Student: How does the starting design sit on its target, a CinA C-terminal domain-containing protein from Bacteroidota?

Target: MSSLEKVIASKFKELNKTLSIAESCTGGSICSKIVSNDGASSYFKGGVVCYSTESKINILGLDAKTINNYSVVSKEVCELMAISVKNLFNSDFSIATTGNAGPGKGESNAKIGKVFISVATENNVNTYELNFDGDRKKVINNTILRALELLNDNL

Starting binder: QRRRDDDAVVFFLNPEDNRLYAMLLNAGDDGLDPDDFEEIEVDANDPEAIRAVIRRFVRLLRRRRRRRS

Structure prediction before any mutation:
Amino acid sequence: MSSLEKVIASKFKELNKTLSIAESCTGGSICSKIVSNDGASSYFKGGVVCYSTESKINILGLDAKTINNYSVVSKEVCELMAISVKNLFNSDFSIATTGNAGPGKGESNAKIGKVFISVATENNVNTYELNFDGDRKKVINNTILRALELLNDNL
Amino acid sequence: QRRRDDDAVVFFLNPEDNRLYAMLLNAGDDGLDPDDFEEIEVDANDPEAIRAVIRRFVRLLRRRRRRRS
Repeated sequence: MSSLEKVIASKFKELNKTLSIAESCTGGSICSKIVSNDGASSYFKGGVVCYSTESKINILGLDAKTINNYSVVSKEVCELMAISVKNLFNSDFSIATTGNAGPGKGESNAKIGKVFISVATENNVNTYELNFDGDRKKVINNTILRALELLNDNL
Repeated sequence: QRRRDDDAVVFFLNPEDNRLYAMLLNAGDDGLDPDDFEEIEVDANDPEAIRAVIRRFVRLLRRRRRRRS
């Protein structure tokens, strides 16, 4: 696909729907990839980068007990990030990512390369557990690609 | 030159100073540029205040798409 971002933009324009994004390990790179295509502002409302546990609580309003029970790298936390950012921006869809891109361990015991991606639609939240090989750059690049593919699959 | 009315905004809570920052994302950017971060004056320990500021910025950016300077 020569430009997945352009396909996504066309689908959002046709549906007249909007998108927001919550990122952890990807550091804003999914947001950046979305805006790389002119016209993204017609559907993309913006996003948040929540690296730390504290930022997930303070920006997204996640419950501290839930994070302690499941870990920041988990299906449960990733789904809550997607739901929360969708509500925060009042968007119809959202993406959330959390994982361990390395080289360090971060705030979890997850192995390097473990990533969760959630796509929240108007009616449900779909979450995908992924394990990528390679260094931090490769993990992040693969996460960006998969997040866009999964968003596209859910449109 | 770098600013566009239809740009998206990304928010980041800096764990080192516990302050909220916002960054405009422009077409063609390949990631977050530290020089593009602007501090937002808000109580970073007040989630409702943070969310109110974010919603205000989102509304402001949508209005700018239709206004002439």

Tutor: The binder's first strand pairs with a target strand at G47 and V49. Its helix lies against target N58, I59, L88 and F89, while its second strand and the following loop meet the target helix bearing C31, S32 and V35. All structures here are predicted, and every binding verdict is calculated from them rather than measured.

Student: The first trial is R55->D. This helix arginine rests on target L88 and hydrogen-bonds to the backbone of target N87 and L88.

Tutor: It is a predicted loss, and no reliable pose emerges. Aspartate is shorter and cannot donate those hydrogen bonds, which may explain it.

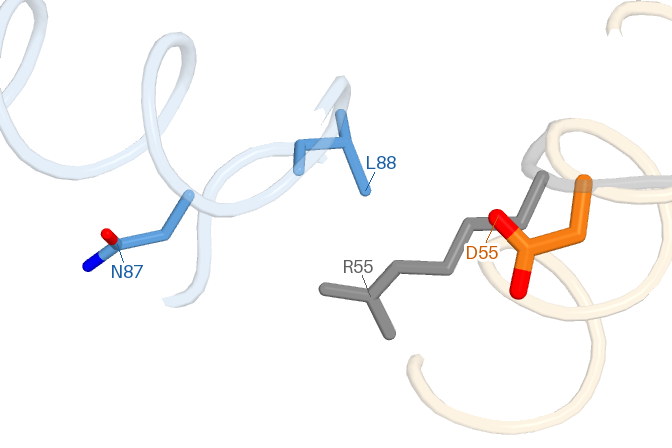
R55->D beside target N87 and L88, with the old side chain gray, the new one orange and target residues blue. In every panel, a dashed line is a polar contact in that particular model; the description keeps to bonds found in a majority of the models.

Student: What about R51->F, a helix turn away, where arginine also touches target L88?

Tutor: It scores far below the starting design, with its placement uncertain. A rigid ring may fit poorly where a flexible, polar chain lay.

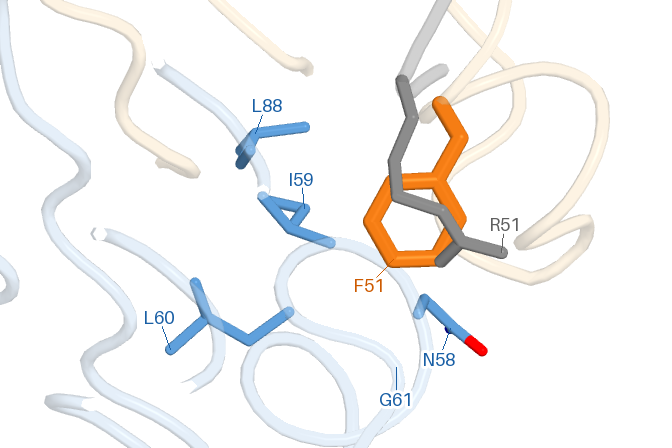
R51->F with target N58 through G61 and L88.

Student: V9->P changes a first-strand residue whose backbone pairs with target G47.

Tutor: That is a predicted gain and becomes the working design. Proline keeps the pairing, necessarily through its carbonyl, and adds contact with target G46. Binder A27 also gains a backbone bond to target V35. The ring may hold the strand in a suitable shape beside the target's glycines.

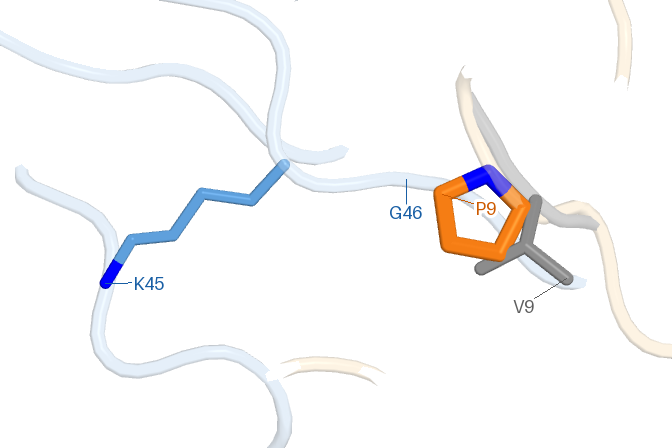
V9->P near target K45 and G46.

Student: Next come L25->E and L32->D. The second-strand leucine covers target C31 and V35, and the loop leucine touches target G28.

Tutor: The pair is inferior by the score. E25 hydrogen-bonds to target S32 and still touches V35, but D32 finds no lasting partner, and binder A27 loses target V35 and D38. Giving up nonpolar cover probably costs more than the new bond returns, though either mutation could be responsible.

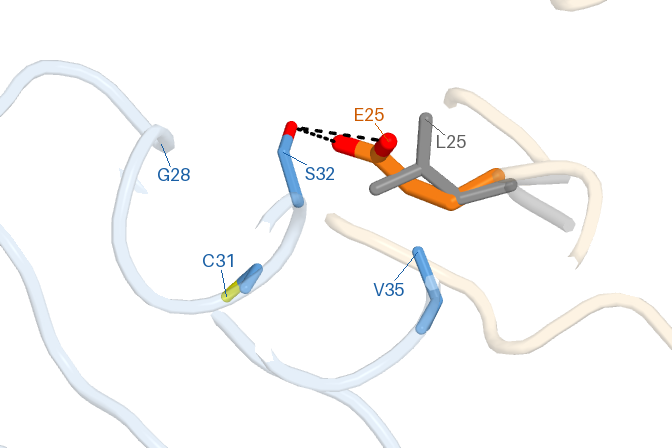
L25->E among target G28, C31, S32 and V35.

Student: And P47->L, where the helix proline leans on target N58?

Tutor: The calculation strongly disfavors it and settles on no dependable pose. Proline suits the start of a helix, so leucine might alter the local shape or crowd the target.

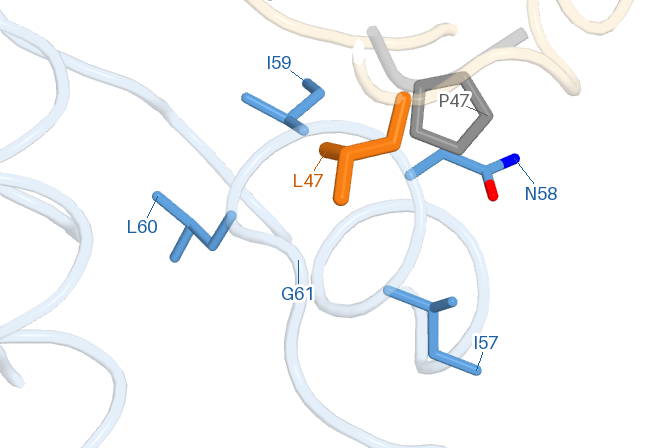
P47->L beside target I57 through G61.

Student: V58->R replaces a helix valine lying against target F89.

Tutor: It is predicted to be deleterious. Arginine still touches F89 but also reaches target K45, bringing two positive charges together. Repulsion is the likely cost.

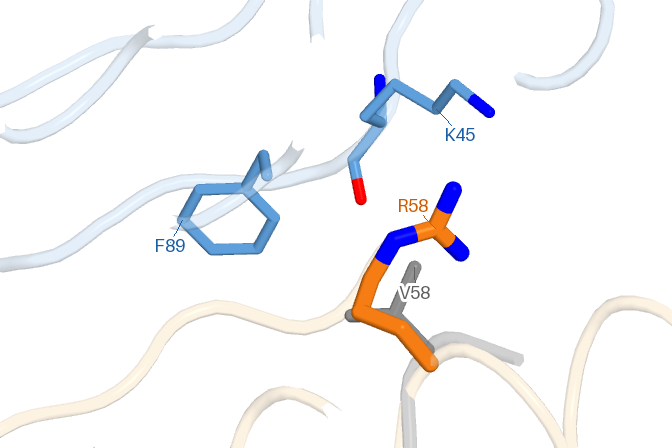
V58->R with target K45 and F89.

Student: How does A8->W fare? That first-strand alanine touches target F44.

Tutor: It scores below the working design. Tryptophan reaches target V35, A40, S41 and F44 and bonds to the F44 backbone, yet binder A27 loses its hold on target V35 and D38. The large ring may win its contacts by displacing the neighboring loop.

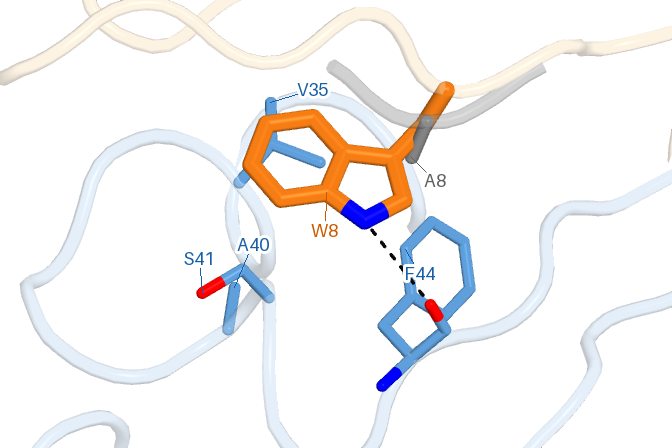
A8->W amid target V35, A40, S41 and F44.

Student: Now G31->S with R51->D. The loop glycine grazes target S32, and the arginine lies on target L88.

Tutor: Together they give a large predicted loss, without a trustworthy pose. Aspartate may be repelled by nearby target carbonyls, or the loop may need glycine's flexibility. This trial cannot separate the two.

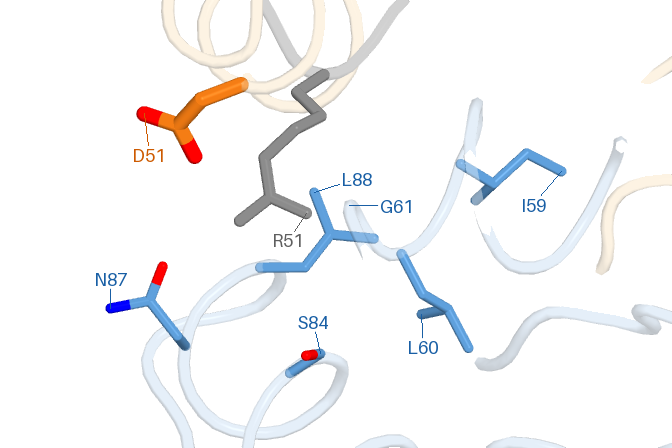
R51->D, laid onto the earlier design's pose, near target I59, L60, G61, S84, N87 and L88.

Student: What happens with F11->L? Its backbone pairs with target G47 and V49, and its ring meets target F89.

Tutor: The variant is far inferior by the score, and cannot be placed with confidence. Leucine has the same backbone groups, so the ring's size and aromatic packing probably help seat the strand.

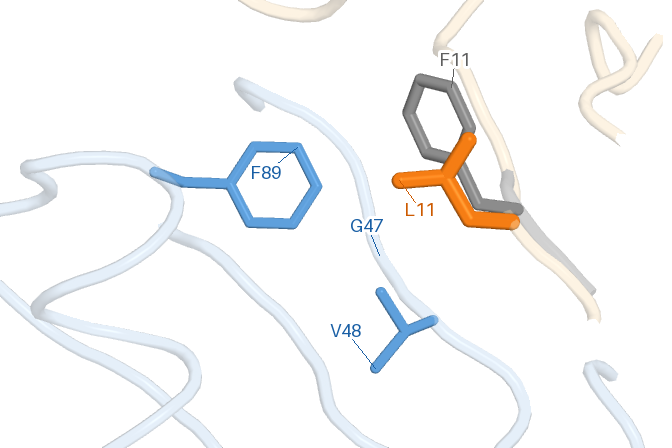
F11->L against target G47, V48 and F89.

Student: Take A44->L with R62->Q. The loop alanine brushes target N58, and the helix arginine only skims target K45.

Tutor: The calculation disfavors the combination. L44 still hardly meets N58, and Q62 has no persistent contact. Removing a positive charge near lysine sounds helpful, and these contacts do not explain the result.

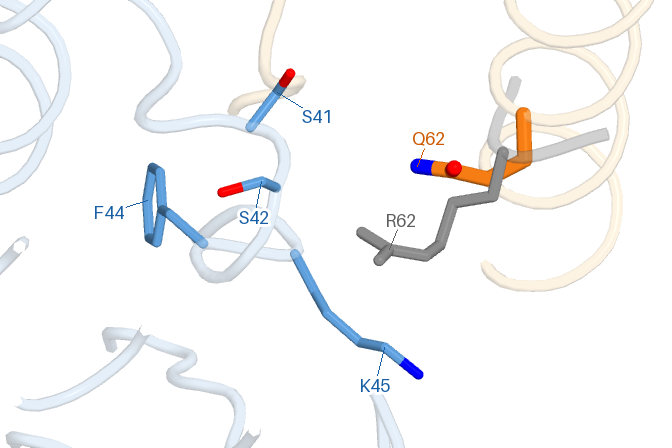
R62->Q near target S41, S42, F44 and K45.

Student: R4->Q and G31->L both alter loops. The arginine has no regular partner, and the glycine lightly touches target S32.

Tutor: This is a predicted loss. Q4 remains unengaged, and L31 meets target G28, but binder A27 lets go of target V35 and D38. Both glycine replacements are consistent with a loop that tolerates side chains poorly there, although neither comes alone.

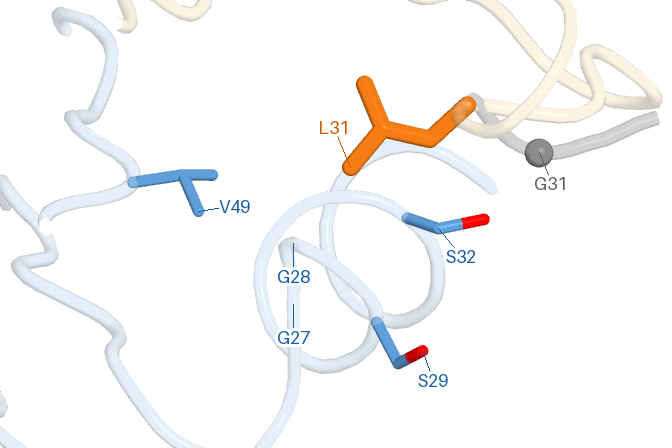
G31->L with target G27, G28, S29, S32 and V49.

Student: What of A8->V plus D30->P? The alanine contacts target F44, while the loop aspartate holds nothing consistently.

Tutor: The pair is superior by the score and is carried forward. V8 nestles against target V35, S41 and F44, P30 makes a backbone bond to target S32, and binder V10 gains target G47. Binder F12 loses target V49, and binder A27 its bond to target V35. Valine may fill space without tryptophan's crowding, and proline may steady the loop, but the credit cannot be divided.

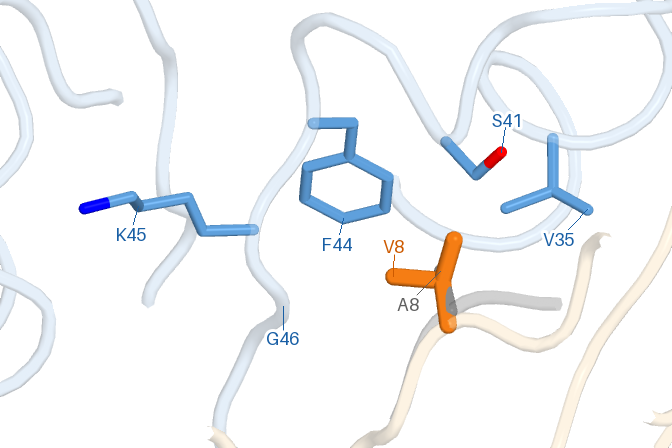
A8->V beside target V35, S41, F44, K45 and G46.

Student: In that same loop, A27->P replaces an alanine touching target D38.

Tutor: It is predicted to be neutral, so the working design keeps alanine. Proline touches target V35 as well as D38, apparently adding too little to matter.

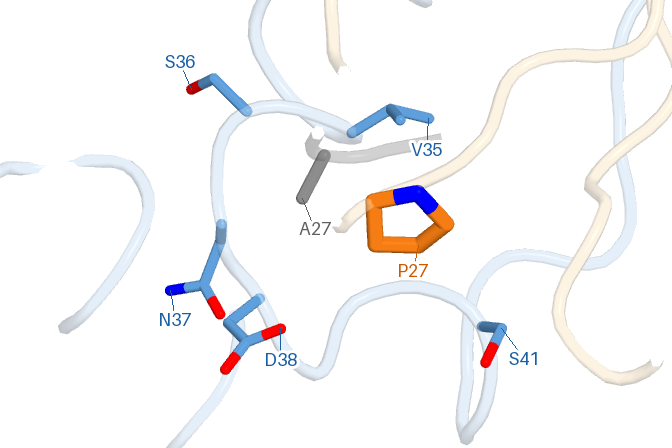
A27->P alongside target V35 through D38 and S41.

Student: Consider V10->R with L32->R. The first-strand valine contacts target C31, G47 and V48, and the leucine is just within reach of target G27.

Tutor: They score far below the working design, leaving the pose unresolved. Burying a long, charged chain in valine's nonpolar site is a plausible cause, though the loop mutation may contribute.

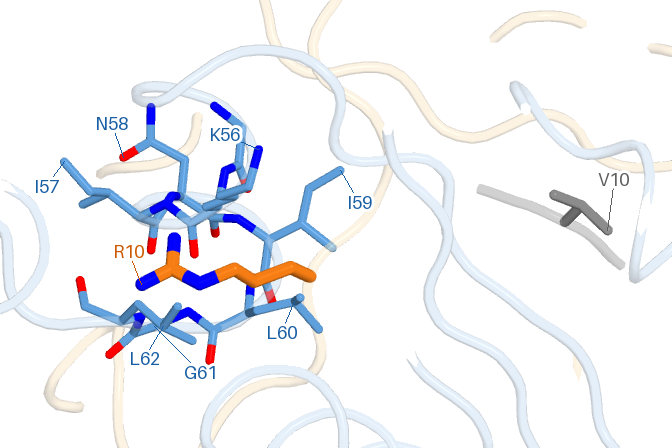
V10->R, laid onto the earlier design's pose, with target S55 through L62.

Student: How about R51->Q and R65->N in the helix? The first arginine rests on target L88, and the second scarcely reaches target S41.

Tutor: They are predicted to be beneficial, and both join the working design. Q51 keeps L88 and hydrogen-bonds to the backbone of target I59 and L60, while N65 remains marginal. Binder D6 gains bonds to the backbone of target G39 and S41, and binder V10 loses target G47. Glutamine's side chain can donate hydrogen bonds, unlike phenylalanine's or aspartate's, and may fit better than arginine's. Still, its effect is not isolated.

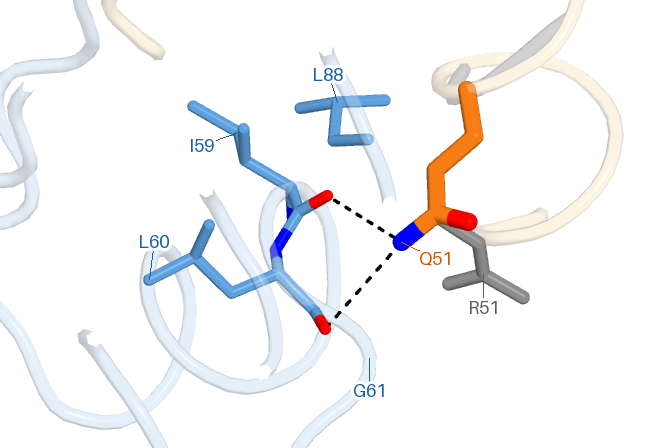
R51->Q with target I59, L60, G61 and L88.

Student: Then N26->G and V58->T. The loop asparagine grazes target V35, and the valine sits on target F89.

Tutor: The result is about level by the score, so neither is kept. G26 still grazes V35, and T58 retains F89, probably because threonine is uncharged and shaped like valine. Binder V10 and I54 gain packing, while binder A27 and P30 lose backbone bonds, perhaps canceling the benefit.

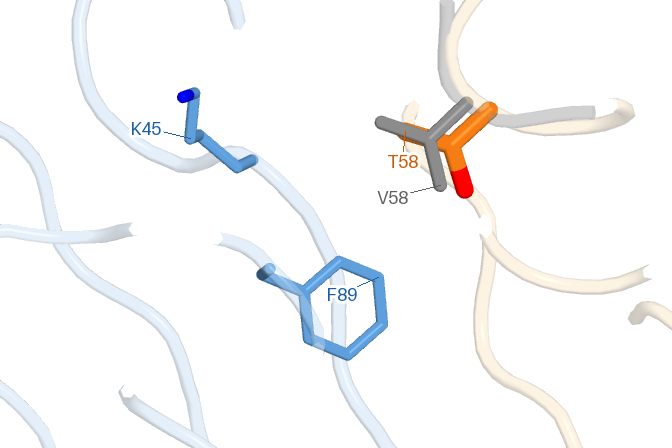
V58->T beside target K45 and F89.

Student: Which design comes out best overall?

Tutor: The one carrying V9->P, A8->V, D30->P, R51->Q and R65->N. It scores far above the start, and its predicted interface is confident.

Final binder: QRRRDDDVPVFFLNPEDNRLYAMLLNAGDPGLDPDDFEEIEVDANDPEAIQAVIRRFVRLLRRRNRRRS

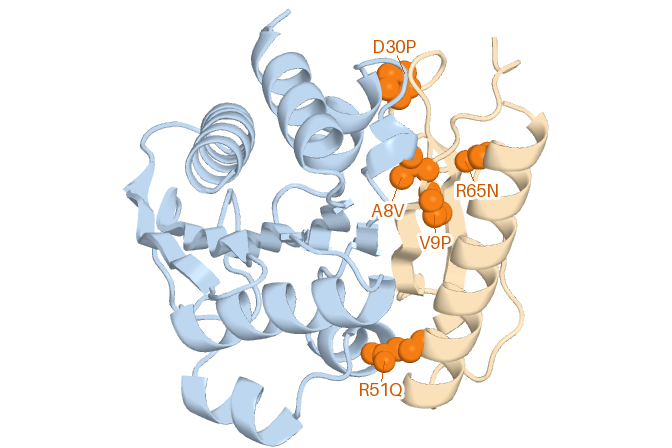
The final complex, with the target pale blue, the binder pale orange and side chains that differ from the start as orange spheres.

Student: So what does this target want from a binder?

Tutor: The predictions favor a strand paired with target G47 and V49, carrying a modest nonpolar side chain at binder position 8, proline at 9, valine at 10 and an aromatic ring at 11 against target F89. Nearby, they favor leucines at binder 25 and 32, over target C31, V35 and G28, with proline at 30 and glycine at 31, though evidence for these comes from paired mutations.

Along the binder helix, they favor proline at 47 against target N58, glutamine at 51 and arginine at 55 to reach the target backbone around I59, L60 and L88, and a compact, uncharged residue at 58.

They disfavor charges in the nonpolar contacts, aspartate facing those backbone groups, bulky rings at binder 8 or 51, and a positive charge at binder 58 beside target K45. Extra contacts alone do not ensure a predicted gain, particularly when neighboring residues lose theirs.